The starting design is a 63-residue, three-helix minibinder that lays its first helix across a Myb/SANT-like domain-containing protein from Ophiostomataceae, with the other helices supporting it. All structures here, and all gains and losses in binding, are computed estimates rather than measurements.

Target sequence: MAKKNKNKGIASKLWEEYYNEDELGHWQRLLSVLGIDGHFSSKTQCKKALRGVWVNIRDFLQAAAADKTVPRHRNRRALAYYTETTGRYFARSRIVSGSPLAALMATID

Starting binder: LAAVAFIMYLLLKSAPPSEPLTRIFQESLAALSRAKTAEERFEVLENFIDRFAEERERERRRQ

Folding the sequences together gives this model.
């Protein structure tokens, strides 16, 4: 039953859903993808919650692809040590800033 | 599936609107719908990131 058209329909519906969400909704959804539960009723609250999040971006992308929640590091120093010792760097030039995702990436060294 | 699509959407929204970038997004979304494994989904995501960055750079040079 579920074939190409249903898969295309799901993709189109996701696009419409995201496109129709307001900016606060996008911030809330990013936090949800990161596995951060809580009451986030404003952009300010979302941004504050995101500032305490330390994740390796390669790990984040792989976790998202696997429908898993990315492991978080305790602080900026722990993240830097993990990234350095594992070599799991992500070139910032591959990502253009200007969105909630860019804010997450801006917190990563 | 939904997390990858959301990440791709956030990247698209971070750039000025353009038809080539929208096409890259739509093609990648279709490829994502066909991906069956986490590895395939990750490959779609990485390919989108690279294609998007290349097209953004091309557009910047035209300006």
């Amino acid at each position: 039953m579920a074939k190409k058209n249903k898969n295309k329909g799901i993709a189109s519906k996701l696009w419409e859903e995201y496109y129709n969400e307001d900016e606060l909704g996008h911030w809330q959804r990013l936090l949800s993808v990161l596995g951060i539960d809580g009451h986030f009723s404003s952009k300010t609250q979302c941004k504050k919650a995101l500032r305490g999040v330390w994740v390796n971006i390669r790990d984040f992308l792989q976790a998202a692809a696997a429908d898993k929640t990315v492991p978080r590091h305790r602080n900026r120093r722990a993240l830097a040590y993990y990234t350095e010792t594992t070599g799991r760097y992500f070139a910032r030039s591959r990502i253009v800033s200007g969105s909630p995702l860019a804010a997450l990436m801006a917190t990563i060294d | 599936l939904a997390a990858v699509a959301f990440i791709m959407y956030l990247l698209l929204k971070s750039a000025p609107p353009s038809e080539p970038l929208t096409r890259i997004f739509q093609e990648s979304l279709a490829a994502l719908s066909r991906a069956k494994t986490a590895e395939e989904r990750f490959e779609v995501l990485e390919n989108f990131i690279d294609r998007f960055a290349e097209e953004r750079e091309r557009e910047r040079r035209r300006q």

Binder Phe6 and Tyr9 meet an aromatic patch around target Tyr18 and His26, while binder Ile7, Leu10 and Leu11 cover hydrophobic surface that includes target Leu61 and Leu101. Below, residues belong to the binder unless marked as the target's.

## Trial 1

Ile7Val+Tyr9Phe+Arg56Tyr alters Ile7, against target Phe60 and Leu61; Tyr9, hydrogen-bonded to the backbone of target Tyr18; and Arg56, grazing target Val96. Computed binding goes down. Tyr56 meets target Val96, but Val7 loses target Leu61, and Phe9 loses the hydrogen bond and target Trp15. Trimming both side chains probably loosens helix 1.

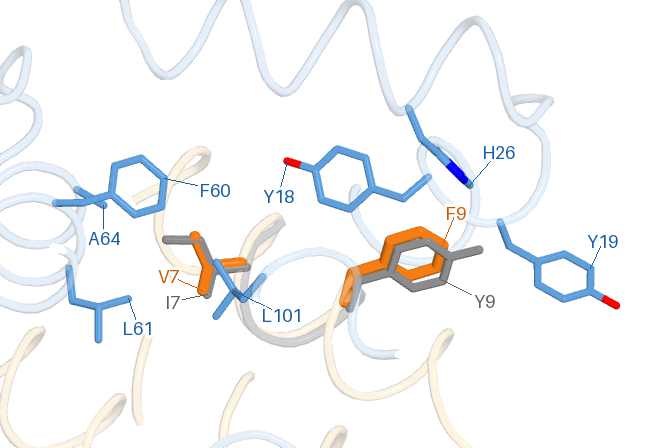
Tyr9Phe and Ile7Val, with old side chains gray and new ones orange, beside target Tyr18, Phe60 and Leu61 in blue. These views use one predicted model apiece and draw its polar contacts as dashes; only those that persist from model to model count as bonds in the text.

## Trial 2

In Leu1Tyr+Arg56Gln, the original leucine bonds through its backbone to target Asp67, and the arginine skims target Val96. The variant ranks lower. Tyr1 adds target Leu14 and Gln56 rests on target Val96, but Arg41 loses its salt bridge to target Asp67, which may outweigh these gains.

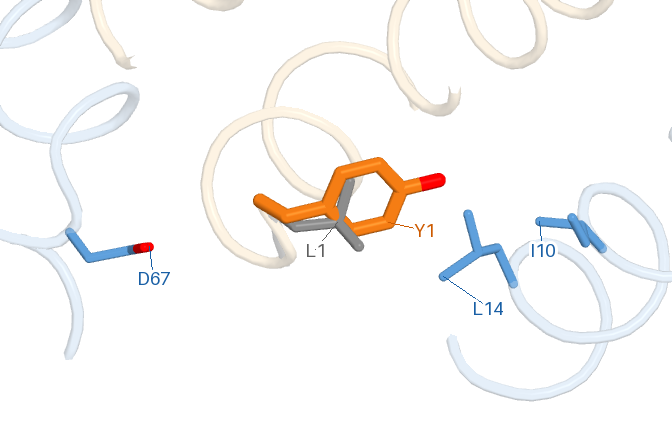
Leu1Tyr near target Ile10, Leu14 and Asp67.

## Trial 3

Leu11Phe+Ala38Val+Glu46Pro+Arg56Ser replaces two peripheral residues along with Leu11, on target Ile95 and Leu101, and Ala38, on target Ala66. The set is expected to hurt. Phe11 loses target Ile95, and Phe42 leaves target Leu61. Proline, lacking a backbone amide hydrogen, may distort helix 3.

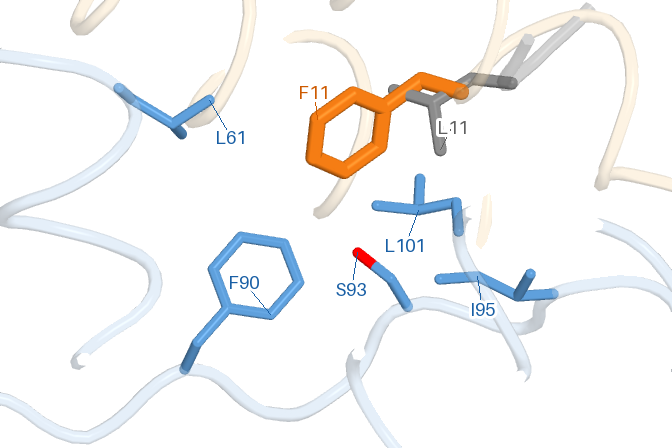
Leu11Phe among target Phe90, Ile95 and Leu101.

## Trial 4

Tyr9His+Ile49Pro changes the tyrosine in the aromatic patch and an isoleucine brushing target Leu61 and Phe90. It is predicted to weaken binding. His9 keeps the hydrogen bond but loses target His26, while Pro49 meets target Arg94. Either the smaller ring or another helical proline could be responsible.

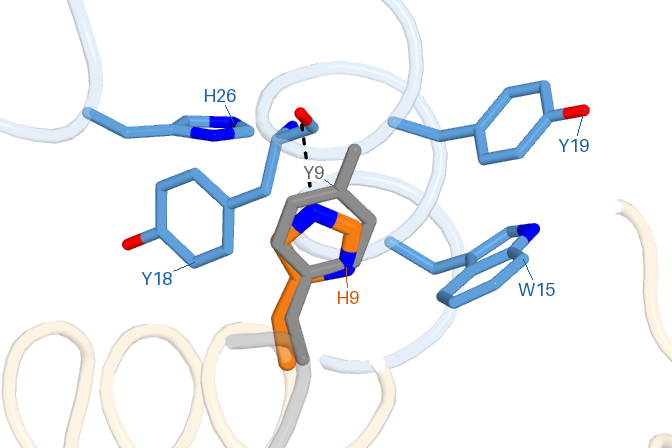
Tyr9His beside target Trp15, Tyr18, Tyr19 and His26.

## Trial 5

Phe6 spans target Tyr18, His26, Arg29 and Leu30, and Ile49 lies at the edge of target Phe90. With Phe6Leu+Ile49Glu, computed binding falls. Leu6 no longer reaches target His26 or Leu30, suggesting that the ring fills this site better, and Glu49 puts a charge beside target Phe90.

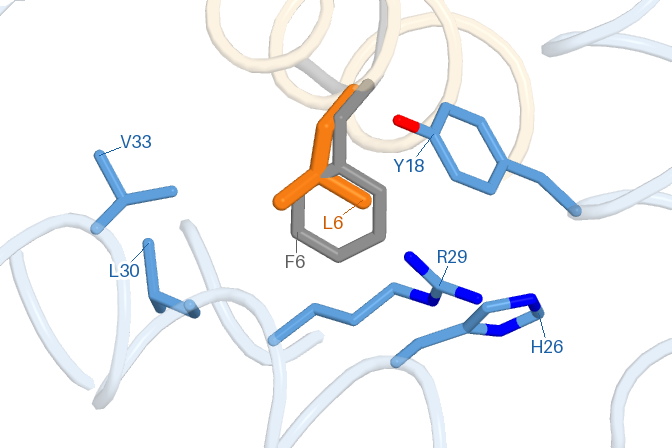
Phe6Leu with target Tyr18, His26, Arg29 and Leu30.

## Trial 6

Tyr9Met+Leu12Lys+Phe25Leu+Ala53Glu replaces three residues touching target Trp15, plus an alanine near target Arg94. The variant ranks far lower. It cannot be placed reliably, so its contacts are unknown, though disrupted packing around the tryptophan is a plausible cause.

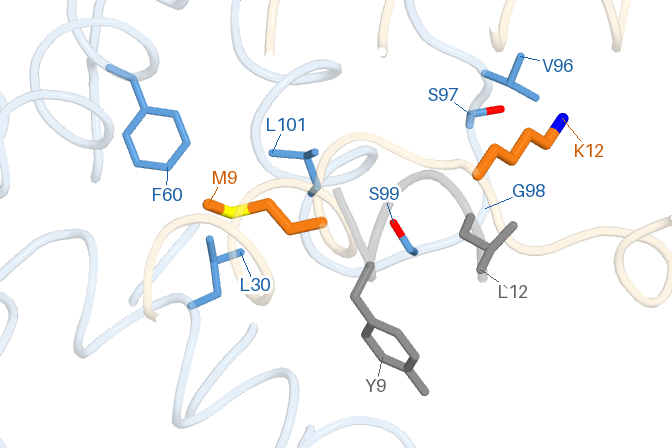
Tyr9Met and Leu12Lys laid onto the earlier pose, with target Leu30, Val96 and Leu101.

## Trial 7

Tyr9Leu+Leu11Phe removes a ring from the aromatic patch and adds one where leucine meets target Ile95 and Leu101. Computed binding goes up, and this becomes the working design. Leu9 retains target Trp15, Tyr18 and Tyr19 without the hydrogen bond, Phe11 keeps both partners, and Lys13 now bonds to the backbone of target Tyr19. Helix 1 may simply seat better. Neither change is isolated, but the result suggests that Phe11 was held back by its companions in trial 3.

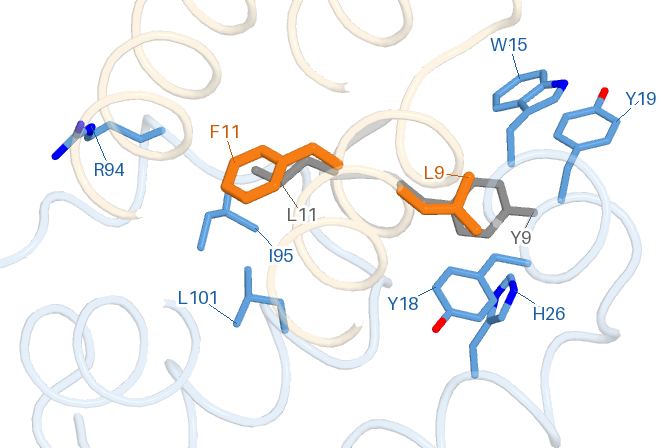
Tyr9Leu and Leu11Phe with target Trp15, Tyr18, Ile95 and Leu101.

## Trial 8

Leu9Ile+Phe42Ser+Glu46Trp alters Leu9 in the aromatic patch, Phe42 on target Leu61 and Gln62, and the marginal Glu46. It ranks below the working design. Ile9 keeps the same partners and Trp46 reaches target Arg58, Leu61 and Phe90, but Ser42 makes little contact. The added ring apparently cannot replace the lost one.

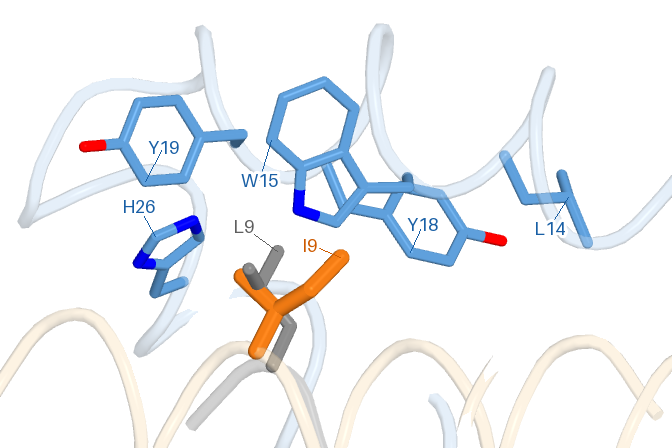
Leu9Ile against target Trp15, Tyr18 and Tyr19.

## Trial 9

Before Leu10Ile+Ser14Ala+Ser33Asp+Ala38Ile, Leu10 touches target His26 and Pro100, Ser14 target Val96, and Ala38 target Ala66; Ser33 has no stable partner. The changes are predicted to weaken binding. Asp33 gains hydrogen bonds around target Ala11, yet Ile10 loses target His26. A β-branched side chain may fit poorly there, although the contacts do not settle the cause.

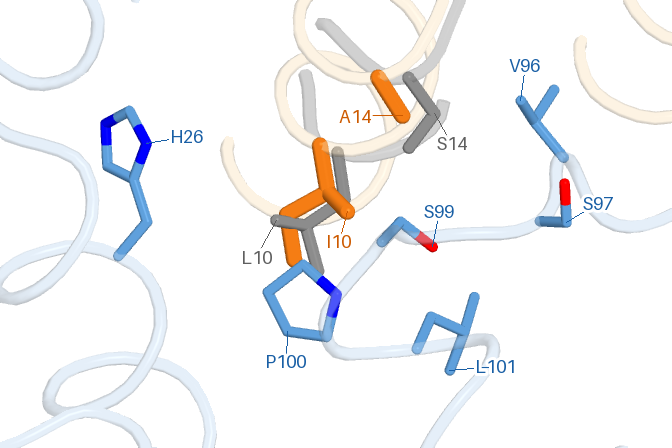
Leu10Ile and Ser14Ala near target His26, Val96 and Pro100.

## Trial 10

Lys13Gln+Gln26Glu+Phe42Leu changes Lys13, on target Tyr19 and His26; the unengaged Gln26; and Phe42, on target Leu61 and Gln62. The variant ranks higher, and all three are carried forward. The binder shifts: Gln13 meets target Val96, Glu26 meets target Ala11, and Leu42 adds target Ala65. Unlike serine, leucine preserves the packing at position 42, though the gain may come from the overall repositioning.

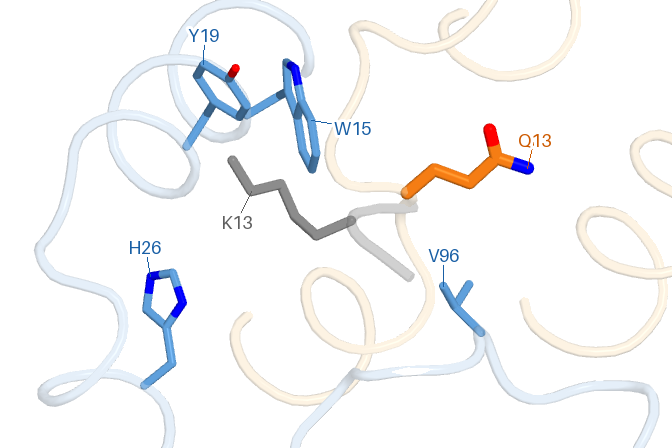
Lys13Gln with target Tyr19, His26 and Val96.

## Trial 11

Leu9 now touches target Leu14 and Tyr18, Phe11 target Arg94, Ile95 and Leu101, and Ala38 target Ala66. Leu9Phe+Phe11Leu+Ala38Val sends computed binding sharply down. Phe9 spreads over the aromatic patch, while Leu11 loses target Arg94. Since this nearly reverses trial 7, the ring seems better placed at position 11 than at 9.

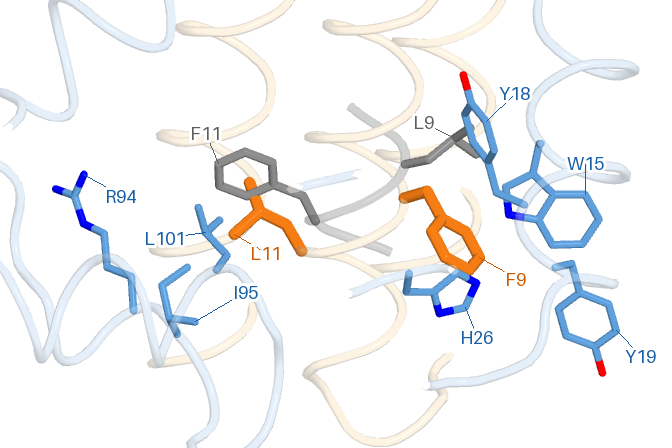
Leu9Phe and Phe11Leu with target Tyr18, Arg94 and Ile95.

## Trial 12

Ile7Arg+Leu10Ile+Phe11Thr+Leu29Glu alters the helix 1 face covering target Phe60, Pro100 and Ile95, along with Leu29 on target Ile10, Ala11 and Leu14. It is expected to hurt greatly, and no dependable bound arrangement emerges. Burying charged and polar groups against these nonpolar surfaces is probably costly.

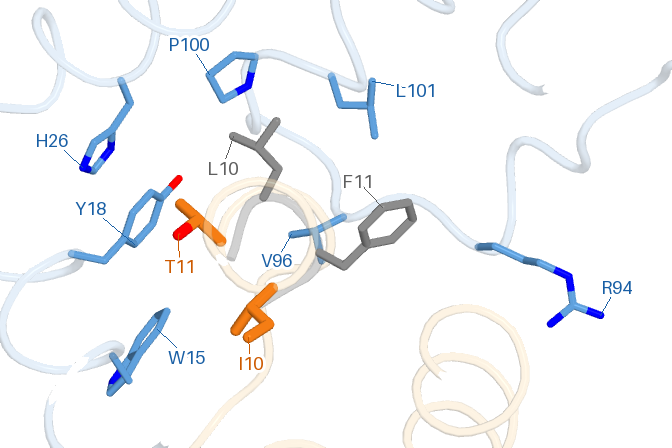
Phe11Thr and Leu10Ile superimposed on the earlier pose, near target Arg94, Pro100 and Leu101.

## Trial 13

Ala15Met+Thr22Phe+Glu26Val+Arg41Val replaces two lightly engaged residues, Glu26 on target Ala11, and Arg41, which bonds to the backbone of target Ala65. Computed binding drops. Met15 bonds through its backbone to target Tyr19, Phe22 reaches target Trp15, and Val26 meets target Lys8. However, Val41 lacks arginine's hydrogen bond and Ile7 leaves target Leu61, losses that may matter more.

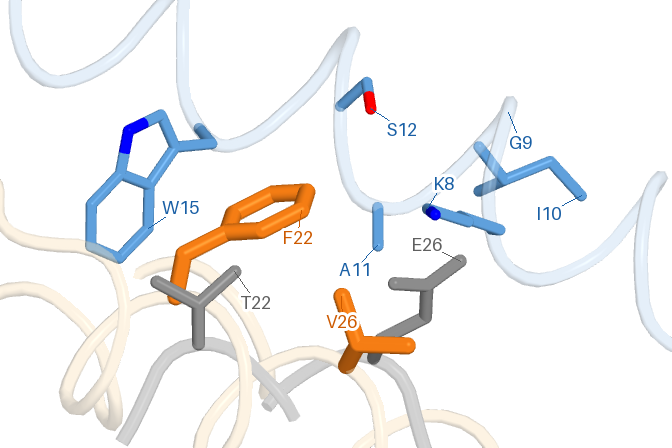
Thr22Phe and Glu26Val beside target Lys8, Ala11, Ser12 and Trp15.

## Trial 14

Phe6Leu+Leu10Glu+Glu26Tyr changes Phe6 on target Arg29, Leu30 and Val33, Leu10 on target Pro100 and Leu101, and Glu26 on target Ala11. The result ranks far lower. Although Tyr26 hydrogen-bonds to target Trp15, Leu6 loses target Leu30 and Val33, and Glu10 loses target Leu101. Less hydrophobic cover and a charge beside target Pro100 are the likely reasons.

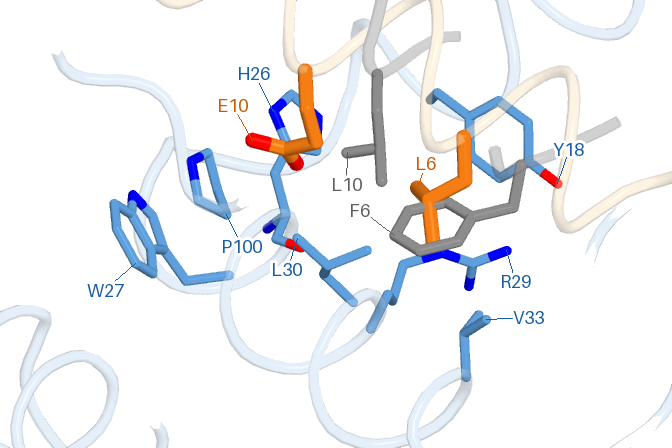
Phe6Leu and Leu10Glu with target Leu30, Val33 and Pro100.

## Trial 15

Leu1Asn+Ala5Leu+Thr22Glu+Arg51Asp involves Leu1, backbone-bonded to target Asp67; Thr22, grazing target Ala11 and Ser12; and two residues off the interface. It is predicted to strengthen binding and becomes the working design. Asn1 loses the bond, but Glu22 settles against target Ser12, and the backbones of Gln13 and Ala15 bond to target Trp15. Leu5 and Asp51 stay unengaged. The benefit may be indirect, through a better-seated loop.

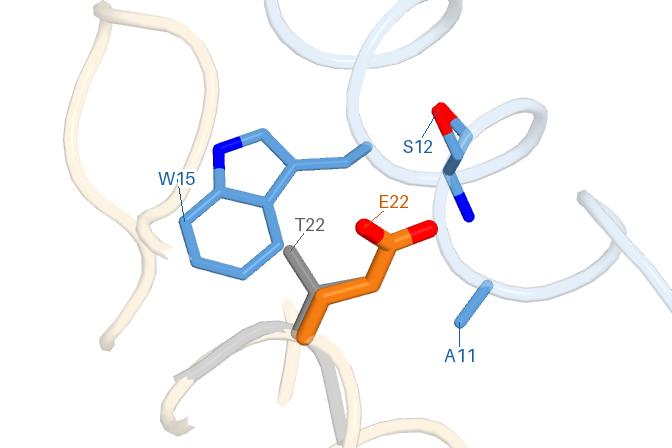
Thr22Glu near target Ala11, Ser12 and Trp15.

## Trial 16

Pro17Gly+Phe25Gln+Ala38Leu+Leu45Val replaces two neighbours of target Trp15, as well as Ala38 on target Ala66 and Leu45 on target Leu61. Computed binding falls steeply, leaving the binder's placement uncertain. As in trial 6, losing Phe25 may uncover the tryptophan, and glycine may also loosen the loop.

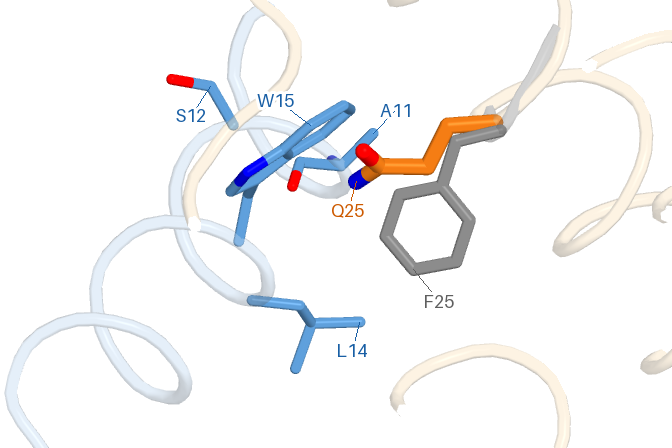
Phe25Gln overlaid on the earlier pose, with target Ala11, Leu14 and Trp15.

## Trial 17

Val4 rests on target Ala65, and Leu29 on target Ala11 and Leu14. Val4Phe+Leu29Gln is predicted to weaken binding greatly. Phe4 adds target Ala64, but Gln29 and Phe25 both lose target Leu14, and Ile7 loses target Leu61. The polar amide may undo helix 2's packing, or the ring may wedge helix 1 away.

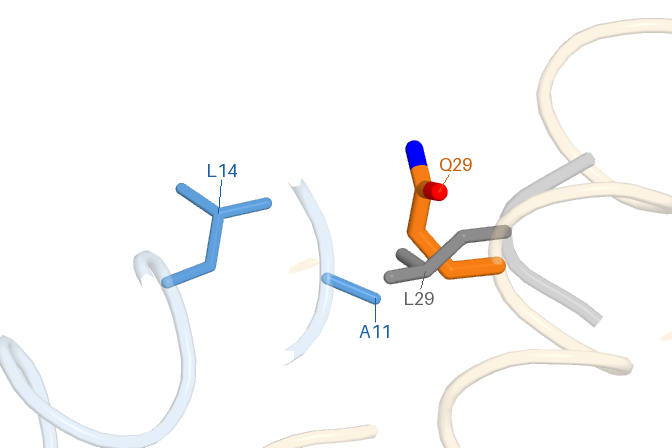
Leu29Gln beside target Ala11 and Leu14.

## What the target wants

The best design is that of trial 15, which ranks far above the start and carries Leu1Asn+Ala5Leu+Tyr9Leu+Leu11Phe+Lys13Gln+Thr22Glu+Gln26Glu+Phe42Leu+Arg51Asp. Its interface is predicted with confidence.

Final binder: NAAVLFIMLLFLQSAPPSEPLERIFEESLAALSRAKTAEERLEVLENFIDDFAEERERERRRQ

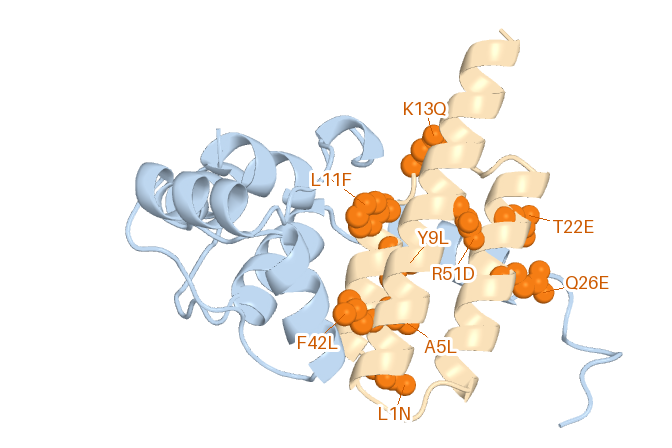
The final complex, target pale blue and binder pale orange, with side chains that differ from the start as orange spheres.

The predictions favor a hydrophobic face on helix 1: Phe6 over target Leu30 and Val33, Ile7 on target Phe60 and Leu61, leucines at 9 and 10, and Phe11 against target Ile95 and Leu101. They also favor nonpolar cover for target Leu14 and Trp15, supplied by Leu12, Pro17, Phe25 and Leu29. On helix 3, Leu42, Leu45 and Ile49 surround target Leu61, flanked by polar contacts from Arg41 to target Ala65 and from Asp50 and Arg56 to target Arg94.

Because changes always come in groups, single-position preferences remain inferences. The predictions argue against polar or charged replacements on these hydrophobic faces, a smaller residue at position 6 and prolines in helix 3. New contacts at the rim seldom appear to repay lost central packing.